# Nanobody substitutions against a RelE/StbE toxin

The target is a bacterial RelE/StbE replicon stabilization toxin.

Target sequence: MTWTVEWDDRARRELRQLDQQVQRDVLKYFSGRIATGKDPRSFGKPLQHELQGLWRYRIGNYRAICHIDNDHLVVLVVAIGHRRQVYQ

Starting nanobody, numbered sequentially along the chain: QVQLVESGGGSVQAGGSLRLSCAASGVTDRILYMGWFRQAPGKQREFVAAINLIGGTTYYADSVKGRFTITRDNAKNTMYLQMDSLKPEDTAVYYCNALLTDRDATVTSYWGQGTQVTVSS

In silico complex, binder last:
């Protein structure tokens, strides 16, 4: 079985606001890793609690938030943006 | 930016039922998740149940699986927790929680004020 990557409409708009090279890097990050057949959770971190199904991925200076759908083998990207470092 | 208000808590006998509600208001279109945590005196806050608002998938802690049911009314921006077969160990303050994304994919967590649930033997 093969995982697929899909993009929520808002995340797609956020992606298009990034520099073109960054857009390509982000798309390659997901396609390259998903093509190996590995569980997408193996290269991300749960956002708050793993039972919530929301995972974060670090792509250089950028962060993606994804919903992992085990039943349909879908990684749905729901947010993408520049990483900000904050205390707390 | 988001306000969460819980209701529906109270006292019941063991084996009884309660239905909690959490109404969300404000800028709710960026909410990714709504859920319930609970905290008994002297214990850490623990996860109870959640619903992912993208796709509607539900999640439950093992301790409540089969007894609690989380549902959502999108038209009212309200989440419900139906709690059946209640046990004294379910006694706690129940907190509504929401996770939102902001600019730069920053995630912010919002909490309600809490509602007391007391289950007596």
């Amino acid at each position: 079985m093969t995982w697929t990557v899909e993009w929520d409409d808002r995340a797609r708009r956020e992606l298009r606001q990034l520099d073109q090279q960054v857009q390509r890097d982000v798309l390659k990050y997901f396609s390259g890793r998903i093509a190996t057949g590995k569980d997408p959770r193996s290269f991300g971190k749960p956002l708050q609690h793993e039972l919530q199904g929301l995972w974060r991925y670090r792509i250089g200076n950028y962060r993606a938030i994804c919903h992992i759908d085990n039943d349909h083998l879908v990684v749905l990207v729901v947010a993408i943006g520049h990483r900000r470092q904050v205390y707390q | 930016q988001v306000q969460l208000v819980e209701s529906g808590g109270g006292s019941v006998q063991a084996g009884g039922s309660l239905r909690l509600s959490c109404a969300a208001s404000g800028v709710t279109d960026r909410i990714l998740y709504m859920g319930w945590f609970r905290q008994a005196p002297g214990k850490q806050r623990e996860f109870v149940a959640a619903i992912n608002l993208i796709g509607g998938t539900t999640y439950y802690a093992d301790s409540v699986k089969g007894r609690f049911t989380i549902t959502r009314d999108n038209a009212k921006n309200t989440m419900y927790l139906q709690m059946d077969s209640l046990k004294p160990e379910d006694t706690a303050v129940y907190y509504c929680n929401a996770l939102l994304t902001d600019r730069d994919a920053t995630v912010t967590s919002y909490w309600g004020q809490g509602t007391q649930v007391t289950v007596s033997s």

All structures and binding effects described here are computed predictions, not measurements.

1. In a word, the prediction for the binder substitutions Y33A and G55N is better, and by a wide margin over the start. In CDR1, Tyr33 hydrogen-bonds to target Gln52 and lies against Gln52 and Leu54, whereas the small Ala33 meets target Leu51. In CDR2, Asn55 adds a hydrogen bond to target His67, where glycine had no steady contact. Either change could be responsible, and this mutant becomes the current lead.

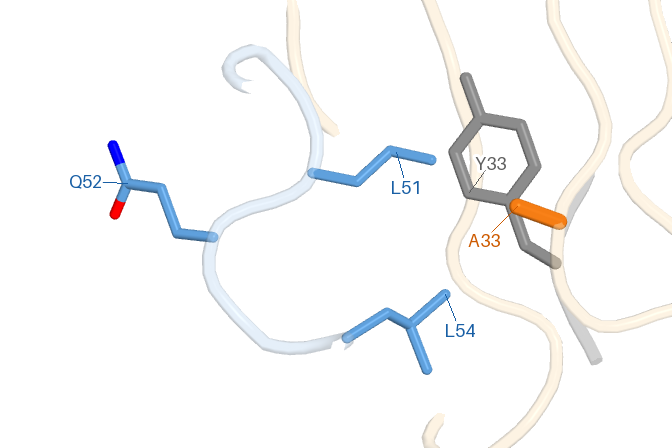
Y33A beside target Leu51, Gln52 and Leu54, with the old side chain gray, the new one orange and target residues blue. Dashes in these pictures mark polar contacts in a single prediction; some don't hold up in repeat predictions, and the text doesn't count them.

2. What N52L, L53R, D104N and S109N produce is tighter predicted binding. Leu52 replaces a hydrogen bond to target His67 with packing. In CDR3, Asn104 gives up aspartate's salt bridge to target Arg84 but rests against target His82 and bonds to its backbone, plausibly because an amide can donate hydrogen bonds as well as accept them. Arg53 sits near the like-charged target Arg10, and Asn109 has no steady partner. All four are carried forward.

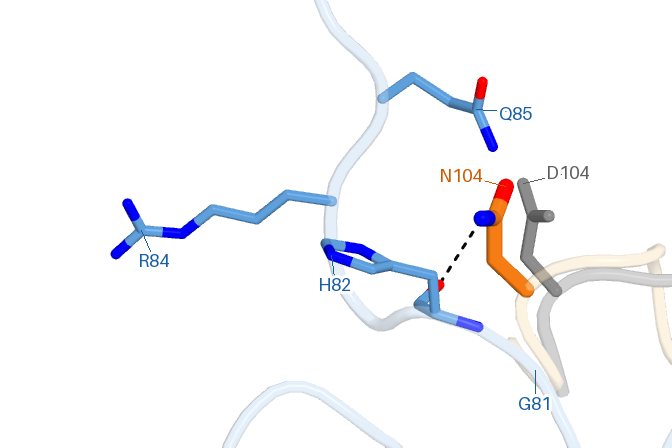
D104N beside target Gly81, His82, Arg84 and Gln85.

3. With Y59N and N104S present, the binder's hold is expected to loosen. Asn59 trades tyrosine's packing against target Leu51 for contact with Gln52 and a bond to the Glu50 backbone. Ser104 hydrogen-bonds to target His82 and Arg84 but loses the His82 packing and the bond to Arg63. The new polar contacts may not repay the lost packing, and the current lead stays.

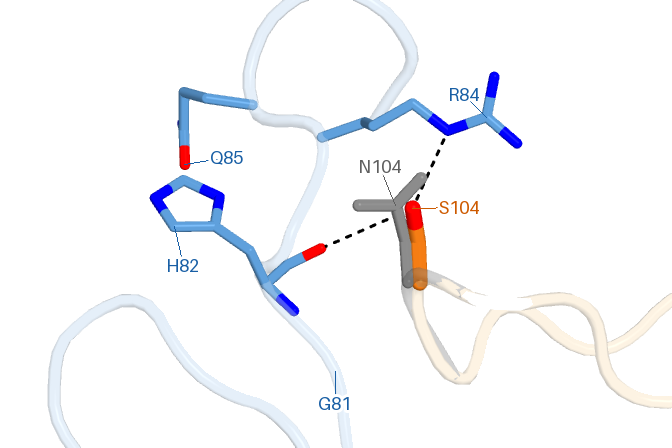
N104S beside target Gly81, His82, Arg84 and Gln85.

4. The computed binding call for T106R is a gain. Binder Thr106 hydrogen-bonds to target Arg63, and arginine replaces that bond with a nearby positive charge. Like charges ordinarily repel, so these contacts do not explain the result. Arg106 joins the current lead.

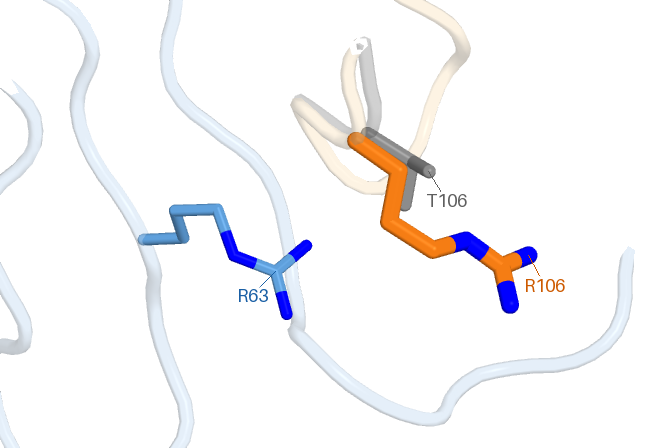
T106R beside target Arg63.

5. Predicted binding after D29N, I54F, T57D and L99P remains comparable. Asn29 turns a salt bridge with target Arg10 into a hydrogen bond, while Phe54 keeps isoleucine's contacts with target His67, Leu76 and Val78 and also reaches Asp8. Binder positions 57 and 99 only graze the target, before and after. Small effects may cancel, and none of the four is kept.

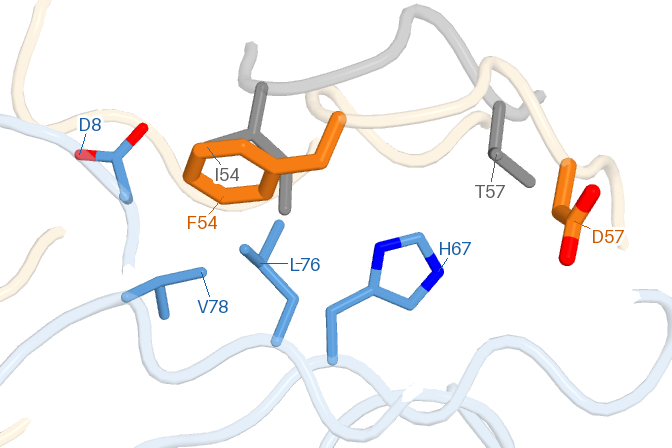
I54F and T57D beside target Asp8, His67, Leu76 and Val78.

6. What I54E, Y59V, N104S and V107L do, basically, is reduce predicted binding sharply. The mutant cannot be placed reliably on the target, so its contacts are unknown. In the current lead, which stays, Ile54 covers target His67, Leu76 and Val78. A carboxylate would probably suit that largely nonpolar patch poorly, but the other three substitutions also alter contacting residues.

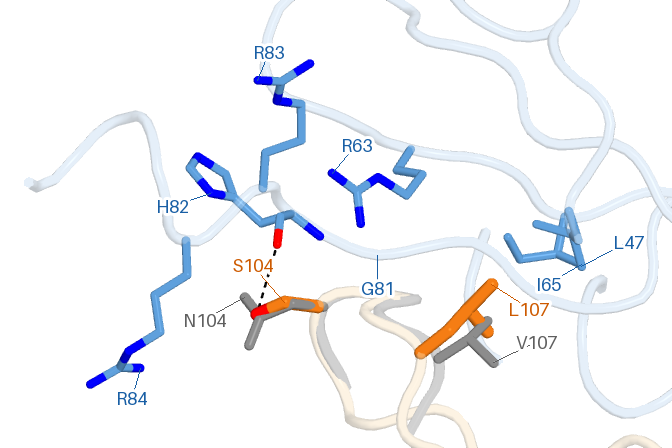
N104S and V107L with target Leu47, Arg63, Ile65 and Gly81 through Arg84.

7. Summed up briefly, the prediction for L32E and N104L is far worse. Glu32 leaves target Leu54 and pairs with target Arg10, which loses its salt bridge to binder Asp29. Leu104 only brushes the target, whereas Asn104 bonds to target Arg63 and the backbones of His82 and Gln85. Leucine is close to asparagine in size, but its side chain cannot hydrogen-bond, a likely part of the cost. Neither is kept.

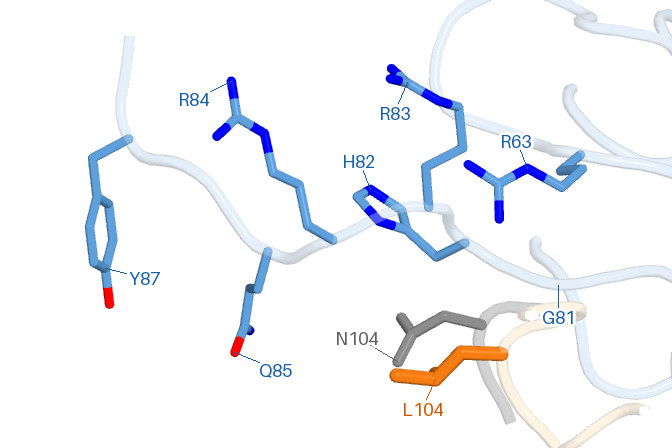
N104L with target Arg63, Gly81 through Gln85, and Tyr87.

8. What Y59E produces is essentially unaltered predicted binding. Glu59 preserves tyrosine's contact with target Leu51 and hydrogen-bonds to the backbones of target Gln52 and Gly53. The aromatic ring thus seems dispensable here, and extra hydrogen bonds need not bring a gain. The current lead retains Tyr59.

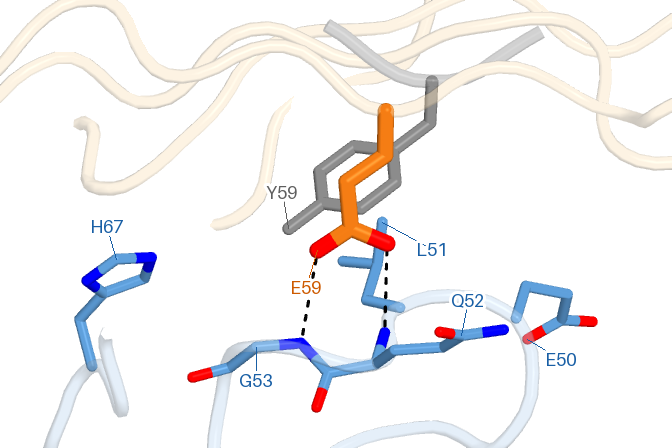
Y59E beside target Glu50 through Gly53 and His67.

9. With D29G and R103K present, the modelled hold probably loosens. Gly29 has no side chain to pair with target Arg10. Lys103 keeps arginine's charge but loses its packing against target Tyr87, so charge alone may not suffice there. Neither substitution is carried forward.

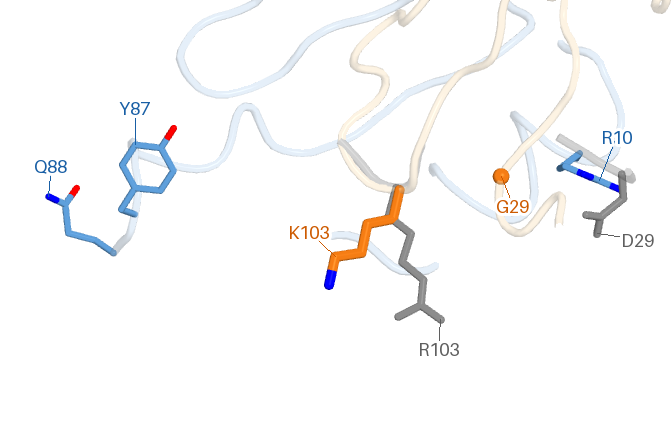
R103K and D29G with target Arg10, Tyr87 and Gln88.

10. The computed binding call for I54V, N55L, T57V and V107T is a gain. Val54 lets go of target His67 but stays on Leu76 and Val78, and Leu55 exchanges a hydrogen bond to target His67 for packing against Leu76. Val57 remains peripheral, while Thr107 keeps target Leu47 and loses Ile65. Better nonpolar coverage of target Leu76 is one possible reason, though no substitution is tested alone. All four enter the current lead.

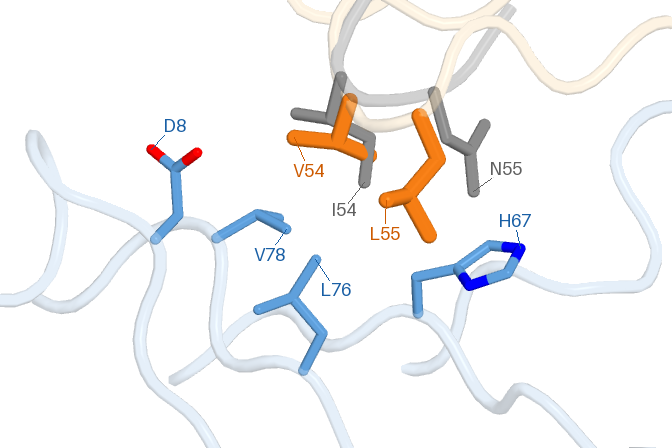
I54V and N55L beside target Asp8, His67, Leu76 and Val78.

11. Predicted binding after T101A remains comparable. Thr101 rests against target Ala79, which the shorter alanine scarcely reaches, and binder Leu32 shifts from target Leu54 to Ile65. The threonine contact appears to contribute little, and the current lead is unchanged.

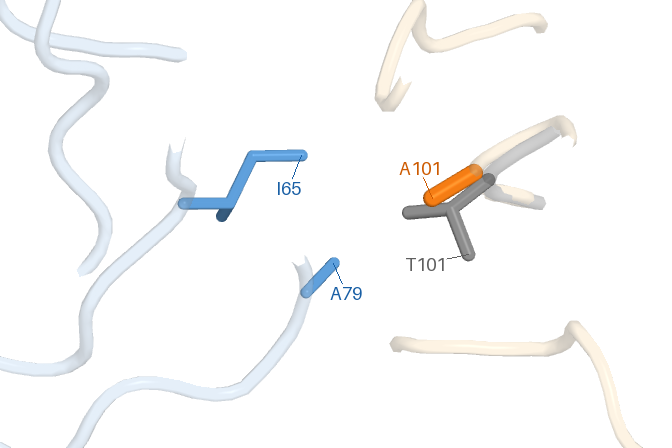
T101A beside target Ile65 and Ala79.

12. What R30L, A33L, L52G and R106Y do is greatly reduce predicted binding. No dependable bound structure emerges, so we can reason only from the current lead, which stays. There, Arg30 pairs with target Glu14, Leu52 covers target Leu51 and Leu54, and Arg106 now bonds to the backbone of target Arg83. Replacing all three while enlarging binder Ala33 may disturb too much at once.

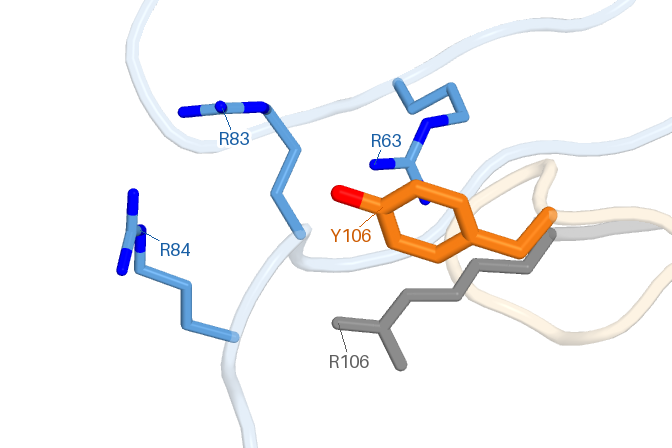
R106Y laid onto the earlier design's pose, with target Arg63, Arg83 and Arg84.

13. In two words, the prediction for L32F, T101F, R103Y and A105E is much worse. Both phenylalanines meet target Ile65, leaving Val78 and Ala79, and Tyr103 lies along target Ile80, Gly81, Arg83 and Gln85 instead of Tyr87. Glu105 forms a salt bridge with target Arg63 but loses alanine's fit against Ala79 and Ile80. Binder Asn104 also loses its bonds to target Arg63 and His82, suggesting that the added bulk displaces CDR3. The mutant is set aside.

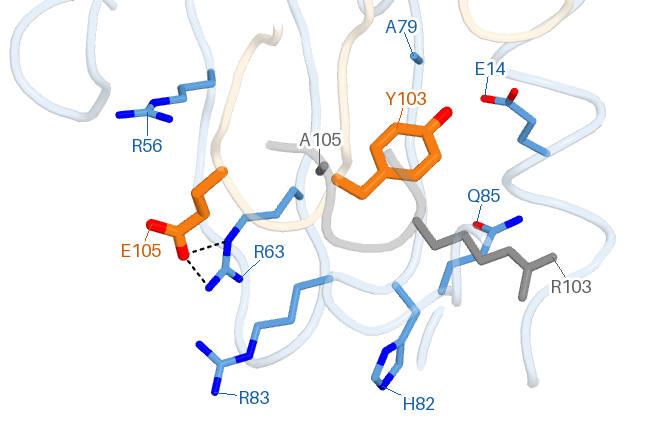
R103Y and A105E, with the old binder laid onto the new pose, near target Arg56, Arg63, Ala79, Arg83 and Gln85.

14. What L55N, N104D, A105G and R106G produce is weaker predicted binding. Asn55 returns from target Leu76 to His67, and Asp104 pairs with target Arg63 but drops the bonds to the His82 and Gln85 backbones. The glycines surrender Ala105's packing and Arg106's bond to target Arg83, and may make the loop too flexible. The current lead stands.

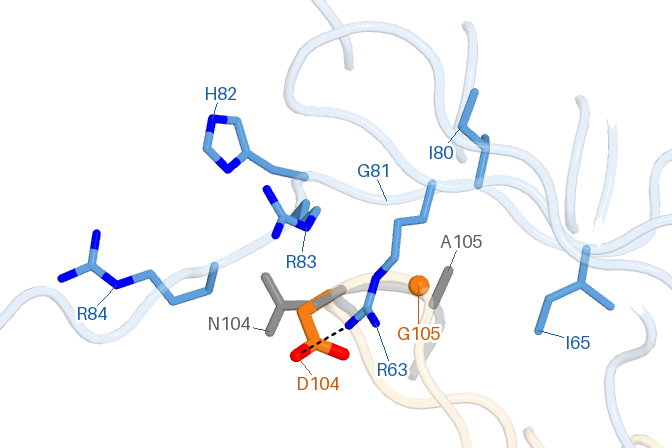
N104D and A105G with target Arg63, Ile65 and Ile80 through Arg84.

15. With V57I and R106G present, the hold is predicted to loosen. Ile57 makes fuller contact with target His67, but Gly106 loses the bond to the target Arg83 backbone. Binder Arg103 and Asn104 both leave target Tyr87, and Asn104 no longer bonds to target Gln85. Arg106 may therefore help position its neighbors. Neither substitution is kept.

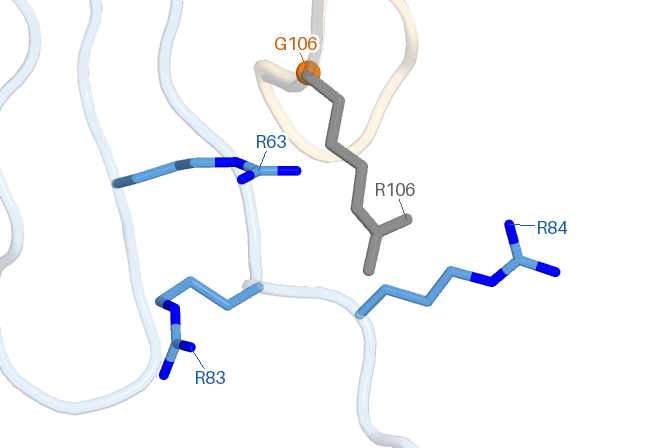
R106G with target Arg63, Arg83 and Arg84.

16. The computed binding call for R30K, L99G, T101V and N104Q is a large loss. Lys30 stays near the positive target Arg10 without arginine's compensating salt bridge to target Glu14. Gln104 loses the bonds to the target His82 and Gln85 backbones, perhaps because its extra methylene misplaces the amide. Binder position 99 remains marginal, and Val101 still meets target Ala79. The current lead stays.

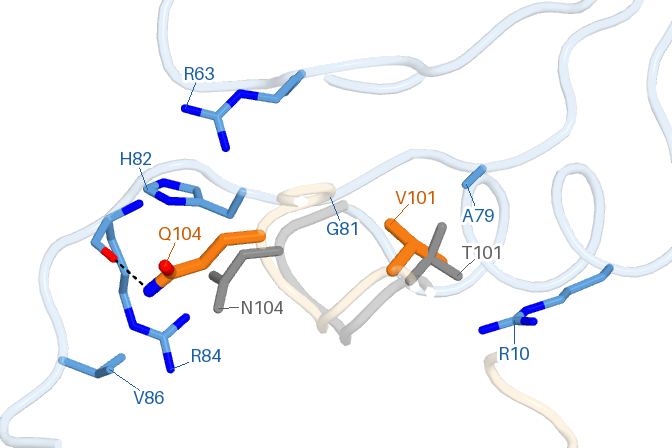
N104Q and T101V with target Arg63, Ala79, Gly81, His82 and Arg84.

17. Predicted binding after R106F and T107V deteriorates sharply. Val107 contacts target Leu47 as threonine does. Phe106 lies against target Arg63, removing the like-charge pairing, but loses the bond to target Arg83. As in mutant 15, neighboring binder residues lose contacts with target Gln85 and Tyr87, supporting the inference that Arg106 organizes the loop. Both substitutions are dropped.

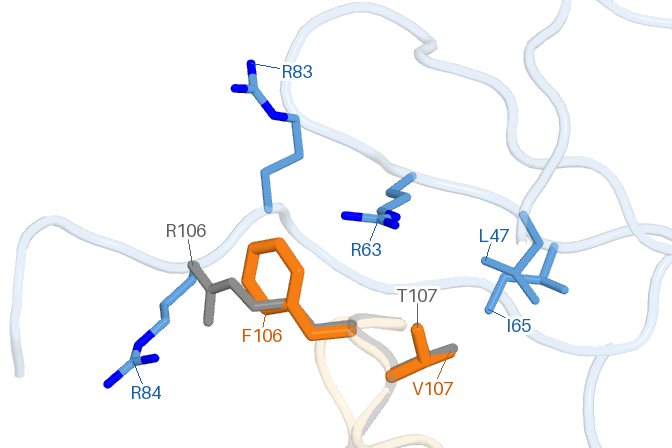
R106F and T107V with target Leu47, Arg63, Ile65, Arg83 and Arg84.

18. What Y59N, N104Q, A105M and N109L do, basically, is cut predicted binding severely. Asn59 loses target Leu51 and Gly53, while binder position 109 stays at the fringe. Met105 touches more of the target than alanine does, but Gln104 shifts toward target Arg84 and loses the bonds to Arg63, His82 and Gln85. Longer side chains seem to fit this stretch of CDR3 poorly, and none of the four is kept.

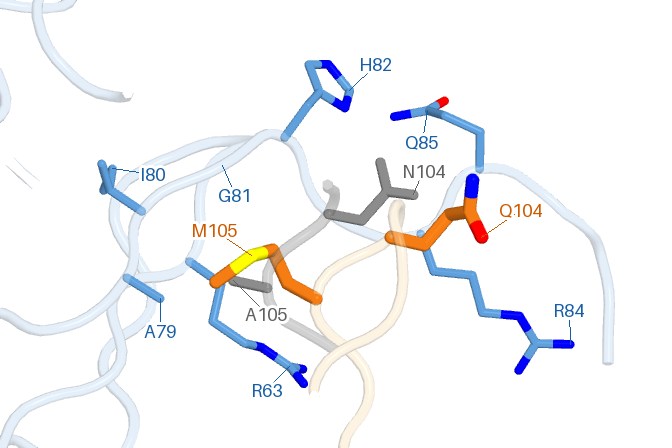
A105M and N104Q with target Arg63, Ala79 through His82, Arg84 and Gln85.

The best design overall is mutant 10, predicted to bind far better than the start, with a confidently modelled interface. It carries Y33A, N52L, L53R, I54V, G55L, T57V, D104N, T106R, V107T and S109N.

Final sequence: QVQLVESGGGSVQAGGSLRLSCAASGVTDRILAMGWFRQAPGKQREFVAAILRVLGVTYYADSVKGRFTITRDNAKNTMYLQMDSLKPEDTAVYYCNALLTDRNARTTNYWGQGTQVTVSS

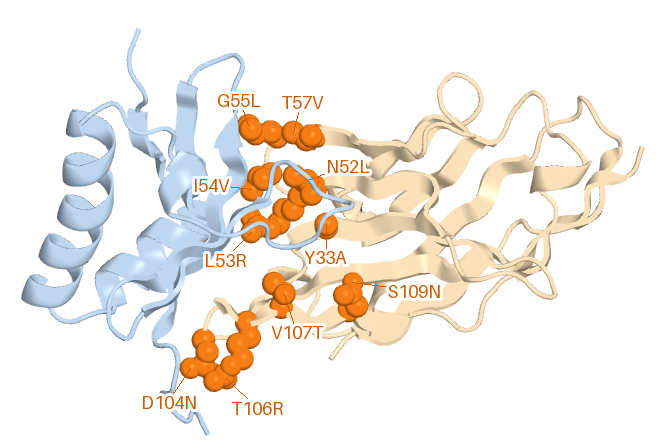
The whole final complex, with the target pale blue, the binder pale orange and side chains that differ from the start as orange spheres.

The predictions favor a CDR3 fitted to the target stretch from Ala79 to Tyr87. On the binder, that means Asn104 for hydrogen bonds to the target backbone, a small Ala105, probably Arg103 against target Tyr87, and Arg106, the only gain traced to a single substitution. They also favor aliphatic side chains at binder positions 32, 52, 54 and 55, covering target Leu51, Leu54, Leu76 and Val78, with a small residue at binder position 33. Binder Asp29, Arg30 and Arg53 supply complementary charges for target Arg10, Glu14 and Asp8, respectively.

The binder tolerates glutamate at 59 and alanine at 101. The predictions disfavor mutants that replace Asn104 or Arg106, enlarge Ala105, replace Arg30, or put a negative charge at 32 or 54, although each of these warnings rests on substitutions made in combination.